# Mutating a minibinder against the antitoxin RelB

The binder covers a surface of the bacterial addiction module antitoxin RelB that is built from strands, loops and parts of helices. Lysines and arginines are plentiful there, alongside a tyrosine and a few acidic residues.

Target sequence: MAVTFTVRYHSKVVADDIPALSPTWKERVRGAVESKLTLTPENYGKPLRQSLHGYRKLRVGDYRVVFRIERETVYVLAILHRSVVYKKAEERVKGKTF

Starting design, a helical minibinder of 83 residues: MSELEILLKEAKEVAKKYGISEEEFIKKFILYLEAMLEKDNIELSKEIAEEYFKSYIDDVEEYYNGEFNGDEEDFEILKKIMQ

A model of the two together, with the target as the first chain:
Amino acid sequence: MAVTFTVRYHSKVVADDIPALSPTWKERVRGAVESKLTLTPENYGKPLRQSLHGYRKLRVGDYRVVFRIERETVYVLAILHRSVVYKKAEERVKGKTF
Amino acid sequence: MSELEILLKEAKEVAKKYGISEEEFIKKFILYLEAMLEKDNIELSKEIAEEYFKSYIDDVEEYYNGEFNGDEEDFEILKKIMQ
């Protein structure tokens, strides 16, 4: 039996990132999270370094999903366009957690 | 150490790892930046260039490791640049 991972979102993902996505991008991101991160999240995403050590970056078109895995939970830190994702994710790591 | 100094050190390590001179690595970044700014329809700024440089370092590593999972258009851009 495959283990299903719970997905939790950083408060800024819920408040800012998701609402800023077009309906099409919301569906594409949701599909990627459901198909990749809830089932075998360890098979996806490039490990990040420096201030984002412990996090991974999943590509969804022009957007990046920054996440980390802890036990059977995936914590999504950011869902942002590639042009701003590193700076904003780094700011979030310093702030409040999930 | 400043954030720029850390980023440049990381870039030198990646270039060395894949046998690319520092000079050529920067030339390839300029081509990458031009392509991405045009594709994304984004105006150049210092902050944007820094974001794309971080993305470039990651994309180069994924390209050589065979782990690039971006869309086909992004892969073709990267392939042209890195050849």

All structures and binding effects described here are computed, and none has been measured. Every mutation is in the binder, and each mutant is made from the best design so far.

## Mutant 1: Ile42 to Val

Loop residue Ile42 only grazes target His81 and Ser83. In the prediction, shortening it to Val appears to have no effect on binding. Val42 makes no lasting contact with the target, which suggests that the lost methyl group contributes little. Ile42 stays.

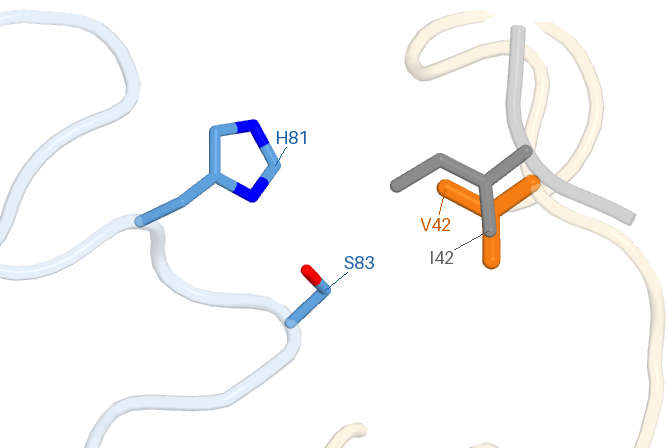
Ile42 to Val near target His81 and Ser83, with the old side chain gray, the new one orange and target residues blue. These views use one predicted model apiece and draw its polar contacts as dashes; the text follows the consensus of the predictions, so the two can differ.

## Mutant 2: Lys54 to Val and Ser55 to Ala

On helix 3, Lys54 rests against target Tyr86 and forms a salt bridge with target Glu90, while Ser55 brushes the same tyrosine. Predicted binding with Val54 and Ala55 versus the best design so far: weaker. The mutant cannot be placed reliably on the target. Losing the salt bridge may matter, but the two effects cannot be separated. Neither mutation is kept.

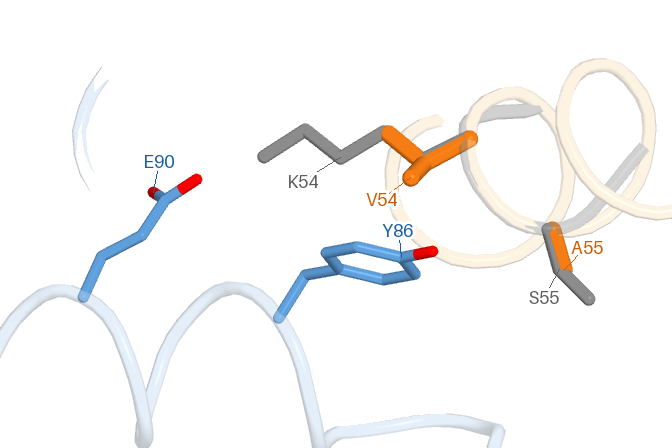
Lys54 to Val and Ser55 to Ala, overlaid on the earlier pose, with target Tyr86 and Glu90.

## Mutant 3: Lys54 to Phe and Gly70 to Tyr

Aromatic residues replace Lys54, the partner of target Tyr86 and Glu90, and loop residue Gly70, which skims target Arg59. Predicted binding with this pair worsens. No dependable binding geometry emerges. Phe cannot form a salt bridge and Tyr restricts the backbone more than Gly, so either could be responsible. Both are dropped.

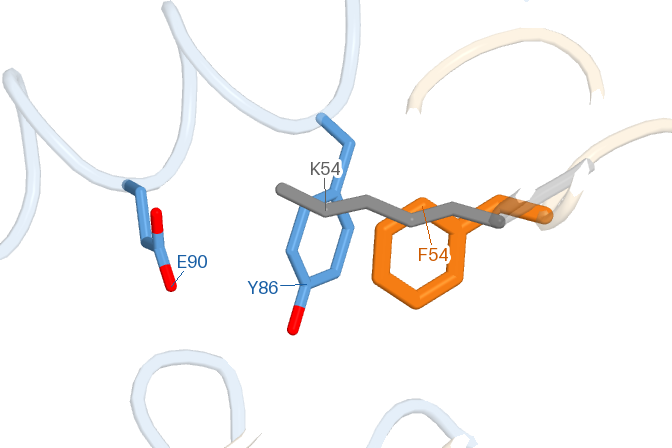
Lys54 to Phe beside target Tyr86 and Glu90.

## Mutant 4: Lys54 to Arg

Lys54, still against target Tyr86 and Glu90, now changes alone. When Arg is introduced, predicted binding improves. Arg54 keeps both interactions, although binder Glu51 stops packing against target Lys87 and binder Asp74 nears the like charge of target Asp62. The flat guanidinium group may lie better against the ring while still reaching the carboxylate. Arg54 is carried forward.

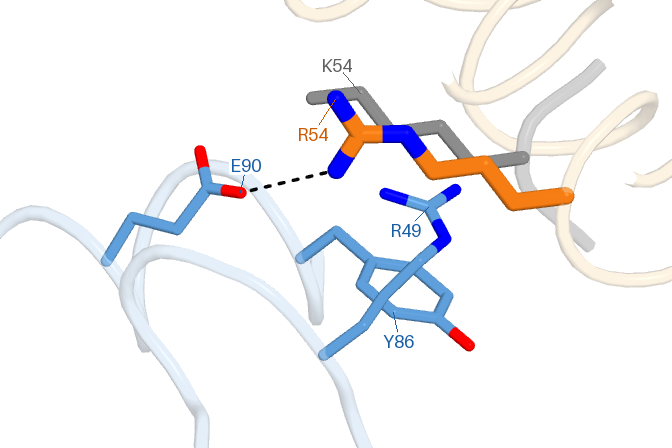
Lys54 to Arg with target Arg49, Tyr86 and Glu90.

## Mutant 5: Lys39 to Leu and Arg54 to Lys

Lys39, on helix 2, sits near the like charge of target Arg82, and Arg54 engages target Tyr86 and Glu90. Given Leu39 and the return to Lys54, the mutant is expected to fall far short of the best design so far in binding. Its placement is uncertain. The reversion undoes the previous gain, and the size of the drop hints that Leu39 also costs something. Neither is kept.

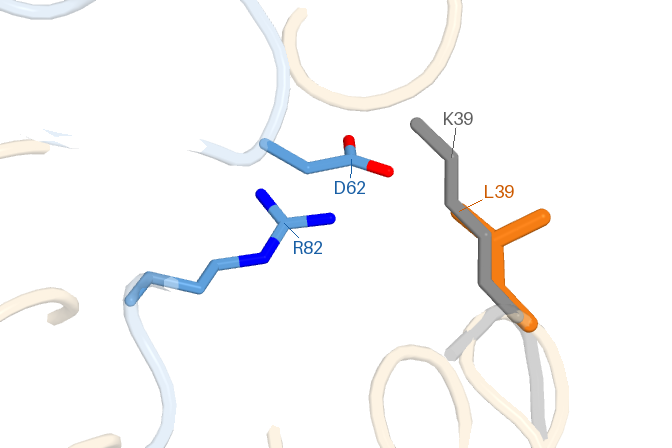
Lys39 to Leu, overlaid on the earlier pose, with target Asp62 and Arg82.

## Mutant 6: Ile6 to Phe and Arg54 to Leu

Ile6, on helix 1, leans on target Gln50, while Arg54 spans target Tyr86 and Glu90. Changing them to Phe and Leu renders the binder less potent in predicted binding. The modelled complex is too uncertain to read. Loss of the positive charge at position 54 again accompanies a decline, though the bulkier Phe6 could contribute. Both are discarded.

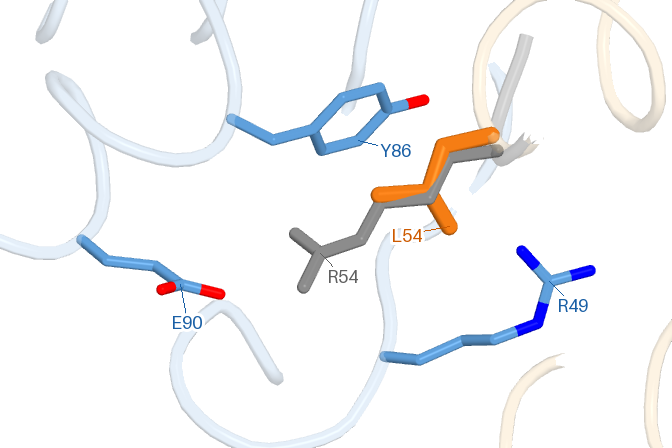
Arg54 to Leu with target Arg49, Tyr86 and Glu90.

## Mutant 7: Glu61 to Lys

Glu61, on helix 3, forms a salt bridge with target Lys46. In the model, Lys here appears to impair binding severely. No reliable pose remains, probably because the reversal turns an attraction into a repulsion. Glu61 stays.

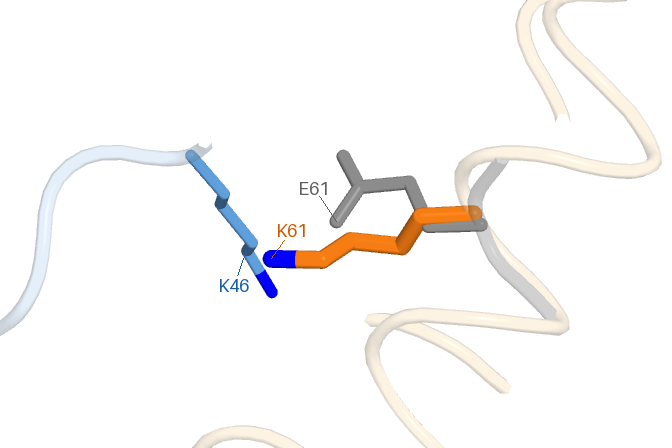
Glu61 to Lys, overlaid on the earlier pose, with target Lys46.

## Mutant 8: Asp71 to Tyr

Loop residue Asp71 lies close to another acid, target Asp62. Computed binding with Tyr71 versus the best design so far: much weaker. The mutant has no well-defined placement, and the old contact does not explain the loss. The ring may be too bulky, or the acid may suit the wider basic surface. Asp71 stays.

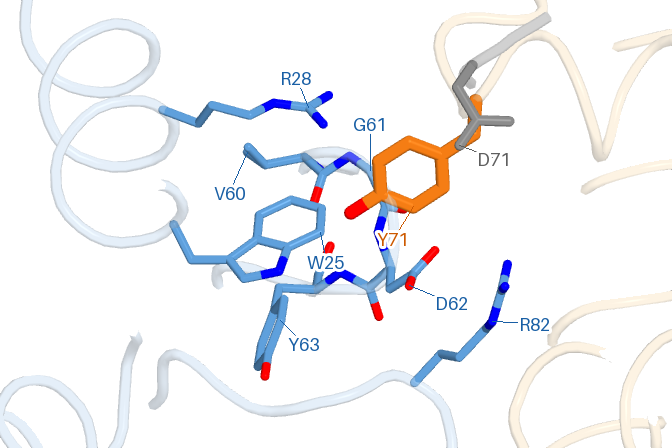
Asp71 to Tyr, overlaid on the earlier pose, with target residues including Trp25, Arg28, Asp62 and Arg82.

## Mutant 9: Asn69 to Asp

Asn69, in the same loop, forms a hydrogen bond with target Arg59. Predicted binding with Asp69 improves. The contact becomes a salt bridge, so the likely benefit is added electrostatic attraction with almost no change in shape. Asp69 joins Arg54 in the best design so far.

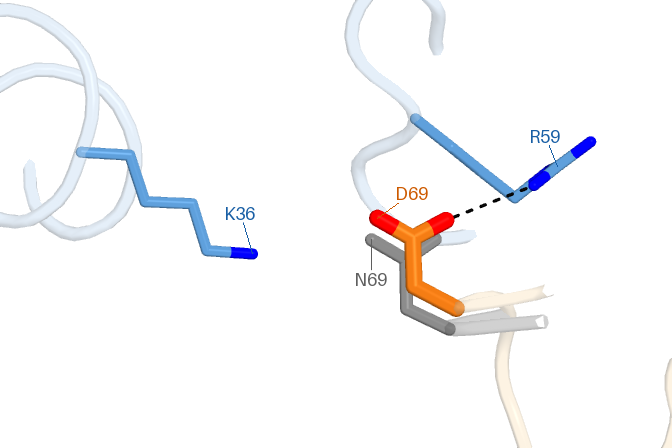
Asn69 to Asp with target Lys36 and Arg59.

## Mutant 10: Glu51 to Met

Glu51, on helix 3, nestles against target Ser83, Val84 and Tyr86 and forms hydrogen bonds with the backbone of target Val85, Tyr86 and Lys87. When Met is introduced, predicted binding declines sharply. No trustworthy complex results. The carboxylate probably caps the exposed amide groups at the start of a target helix, a job that Met cannot do despite its similar length. Glu51 stays.

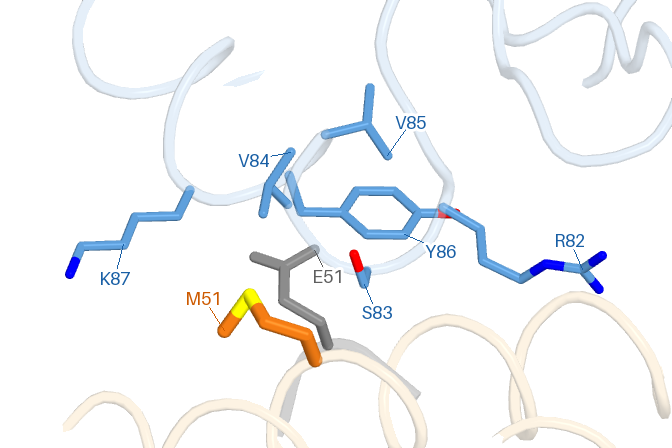
Glu51 to Met beside target residues Arg82 through Lys87.

## Mutant 11: Phe68 to Gln

Loop residue Phe68 lies against target Arg59. Given Gln here, the mutant is expected to bind less well than the best design so far. Gln68 holds no steady contact. Binder Met36 and Lys39 now touch target Arg82 and binder Asp69 reaches the backbone of target Gly45, but binder Asp58 and Glu61 lose their salt bridges to target Lys46. Aromatic rings pair well with arginine, and this one may help position the binder. Phe68 stays.

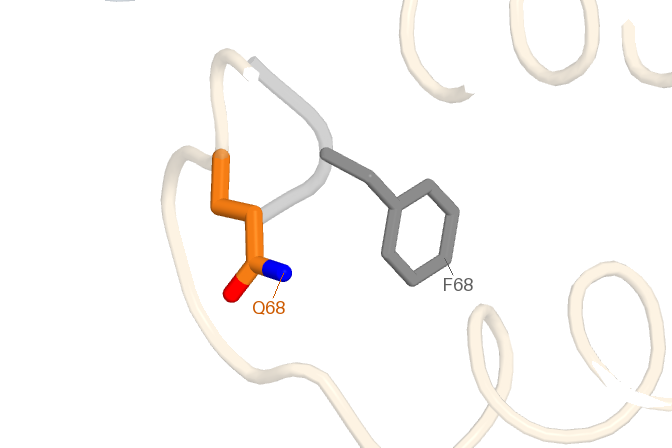
Phe68 to Gln, with the old binder overlaid on the new pose and no target residue close enough to draw.

## Mutant 12: Ile6 to Met and Glu62 to Asp

Ile6 contacts target Gln50, and Glu62, on helix 3, pairs with target Arg59. Met6 and Asp62 together render the binder far more potent in predicted binding. Met6 keeps the Gln50 contact, while binder Asp62 makes both packing contacts and salt bridges with target Lys46 and Arg59. Binder Glu61 gains packing against that lysine, binder Asp58 loses its salt bridge to it, and binder Asp69 adds a hydrogen bond to the arginine's backbone. The shorter acid may allow a closer fit, but neither mutation is tested alone. Both are carried forward.

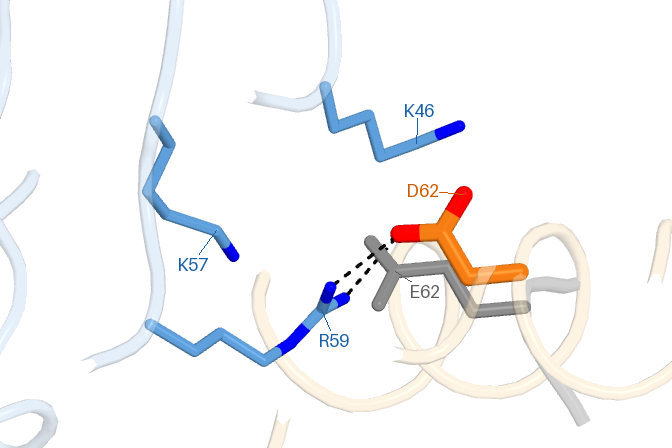
Glu62 to Asp with target Lys46, Lys57 and Arg59.

## Mutant 13: Met36 to Phe

Met36, on helix 2, makes only glancing contact with target Arg82. Phe here appears to leave predicted binding essentially unchanged. The ring settles against that arginine and binder Lys39 gains a salt bridge with target Asp62, so extra contacts need not bring a net gain. Met36 stays.

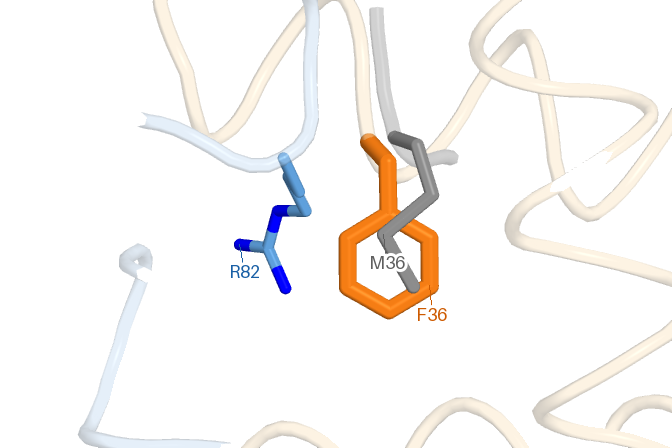
Met36 to Phe beside target Arg82.

## Mutant 14: Glu61 to Lys in a new background

Glu61 now lies along target Lys46 and forms salt bridges with it and with target Arg49. Predicted binding with Lys61 versus the best design so far: far weaker. Again no convincing pose forms, consistent with repulsion that the intervening mutations cannot offset. Glu61 is retained.

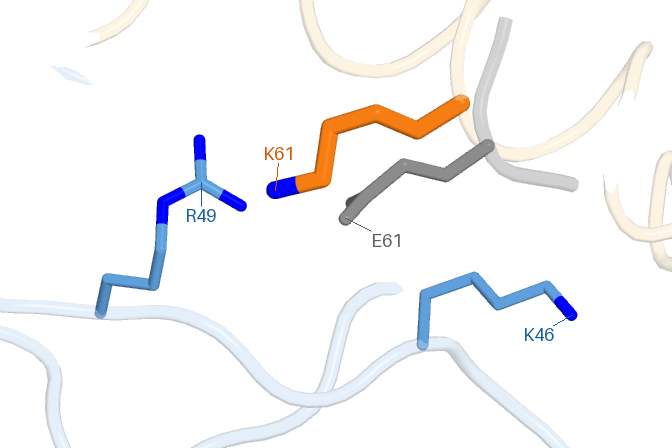
Glu61 to Lys with target Lys46 and Arg49.

## Mutant 15: Met6 to Leu and Ser55 to Glu

Met6 rests on target Gln50, and Ser55 lightly touches target Lys57 and Tyr86. Computed binding with Leu6 and Glu55 worsens. Leu6 preserves the Gln50 contact. Glu55 forms salt bridges with target Lys57 and Arg64, touches target Arg82 and Tyr86, and makes a hydrogen bond to the tyrosine. Binder Ile48 also meets target Ser83. However, binder Glu61, Asp62 and Asp69 lose some of their contact with target Lys46 or Arg59. These losses may outweigh the gains, and either mutation could be the cause. Neither is kept.

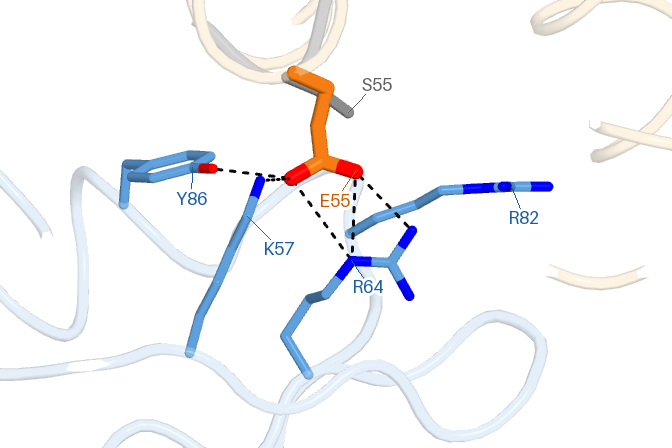
Ser55 to Glu with target Lys57, Arg64, Arg82 and Tyr86.

## Mutant 16: Asp62 to Gln

Binder Asp62 bridges target Lys46 and Arg59. When Gln takes its place, modelled binding declines steeply. Gln62 offers only a hydrogen bond to the arginine. Binder Arg54 also loses its salt bridge with target Glu90, Glu51 its hydrogen bond to target Val85, and Asp58 its packing against target Lys57. A longer, neutral side chain seems to unsettle much of helix 3 at the interface. Asp62 stays.

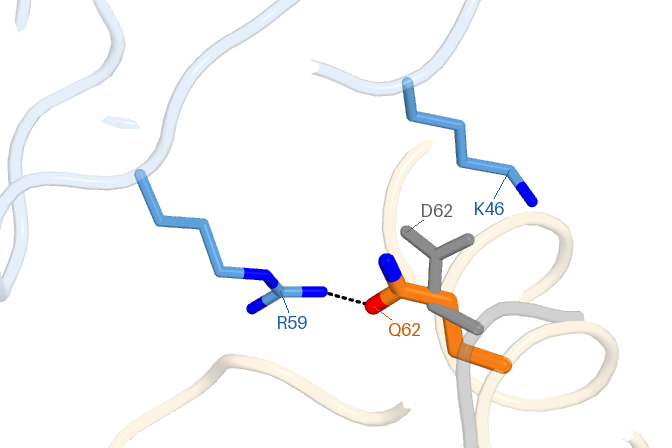
Binder Asp62 to Gln with target Lys46 and Arg59.

## Mutant 17: Asp59 to Tyr

Asp59, on helix 3, forms a salt bridge with target Arg59. Given Tyr here, the mutant is expected to bind far less well than the best design so far. Its position on the target is unresolved, but lost charge and added bulk are both plausible causes. Asp59 stays.

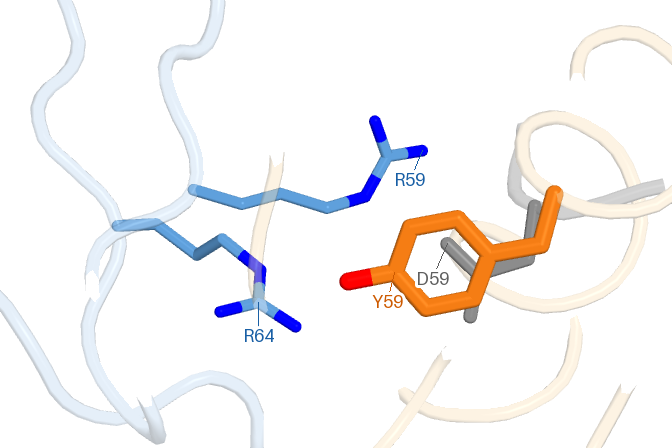
Asp59 to Tyr, overlaid on the earlier pose, with target Arg59 and Arg64.

## The final design

The best design overall is mutant 12, which carries Ile6 to Met, Lys54 to Arg, Glu62 to Asp and Asn69 to Asp. It is predicted to bind far better than the starting design, and its interface is modelled with confidence.

Final sequence: MSELEMLLKEAKEVAKKYGISEEEFIKKFILYLEAMLEKDNIELSKEIAEEYFRSYIDDVEDYYNGEFDGDEEDFEILKKIMQ

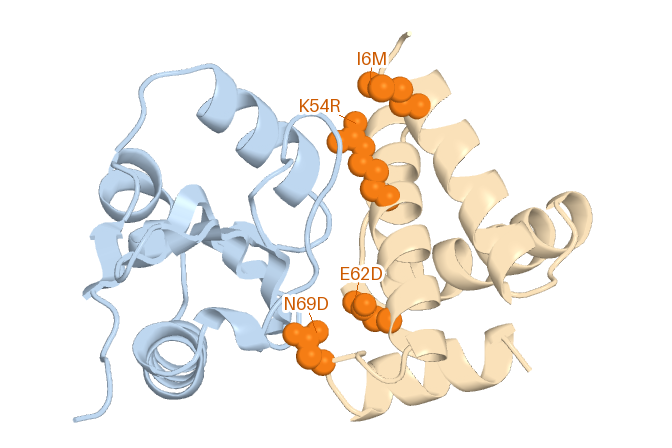
The whole final complex, with the target pale blue, the binder pale orange and the side chains that differ from the start as orange spheres.

## What this target wants from a binder

The predictions favor an acidic face on helix 3 and the following loop. Binder Asp58, Asp59, Glu61, Asp62 and Asp69 meet the basic patch of target Lys46, Arg49, Lys57 and Arg59, and an aromatic ring at binder position 68 adds packing against Arg59. Binder Asp71 is also worth keeping, and in the final model it pairs with target Arg28.

At the target helix beginning with Val85, the predictions favor binder Glu51 for backbone hydrogen bonds and a long, positive side chain at position 54, with Arg preferred to Lys. Binder Met6 fits against target Gln50, though its own contribution is unknown.

The predictions argue against reversing the charge at binder position 61, removing the acids at 51, 59, 62 or 71, and trading Phe68 for Gln. Nor do they reliably reward removing a like charge or adding contacts, especially when the existing hold on target Lys46 and Arg59 loosens.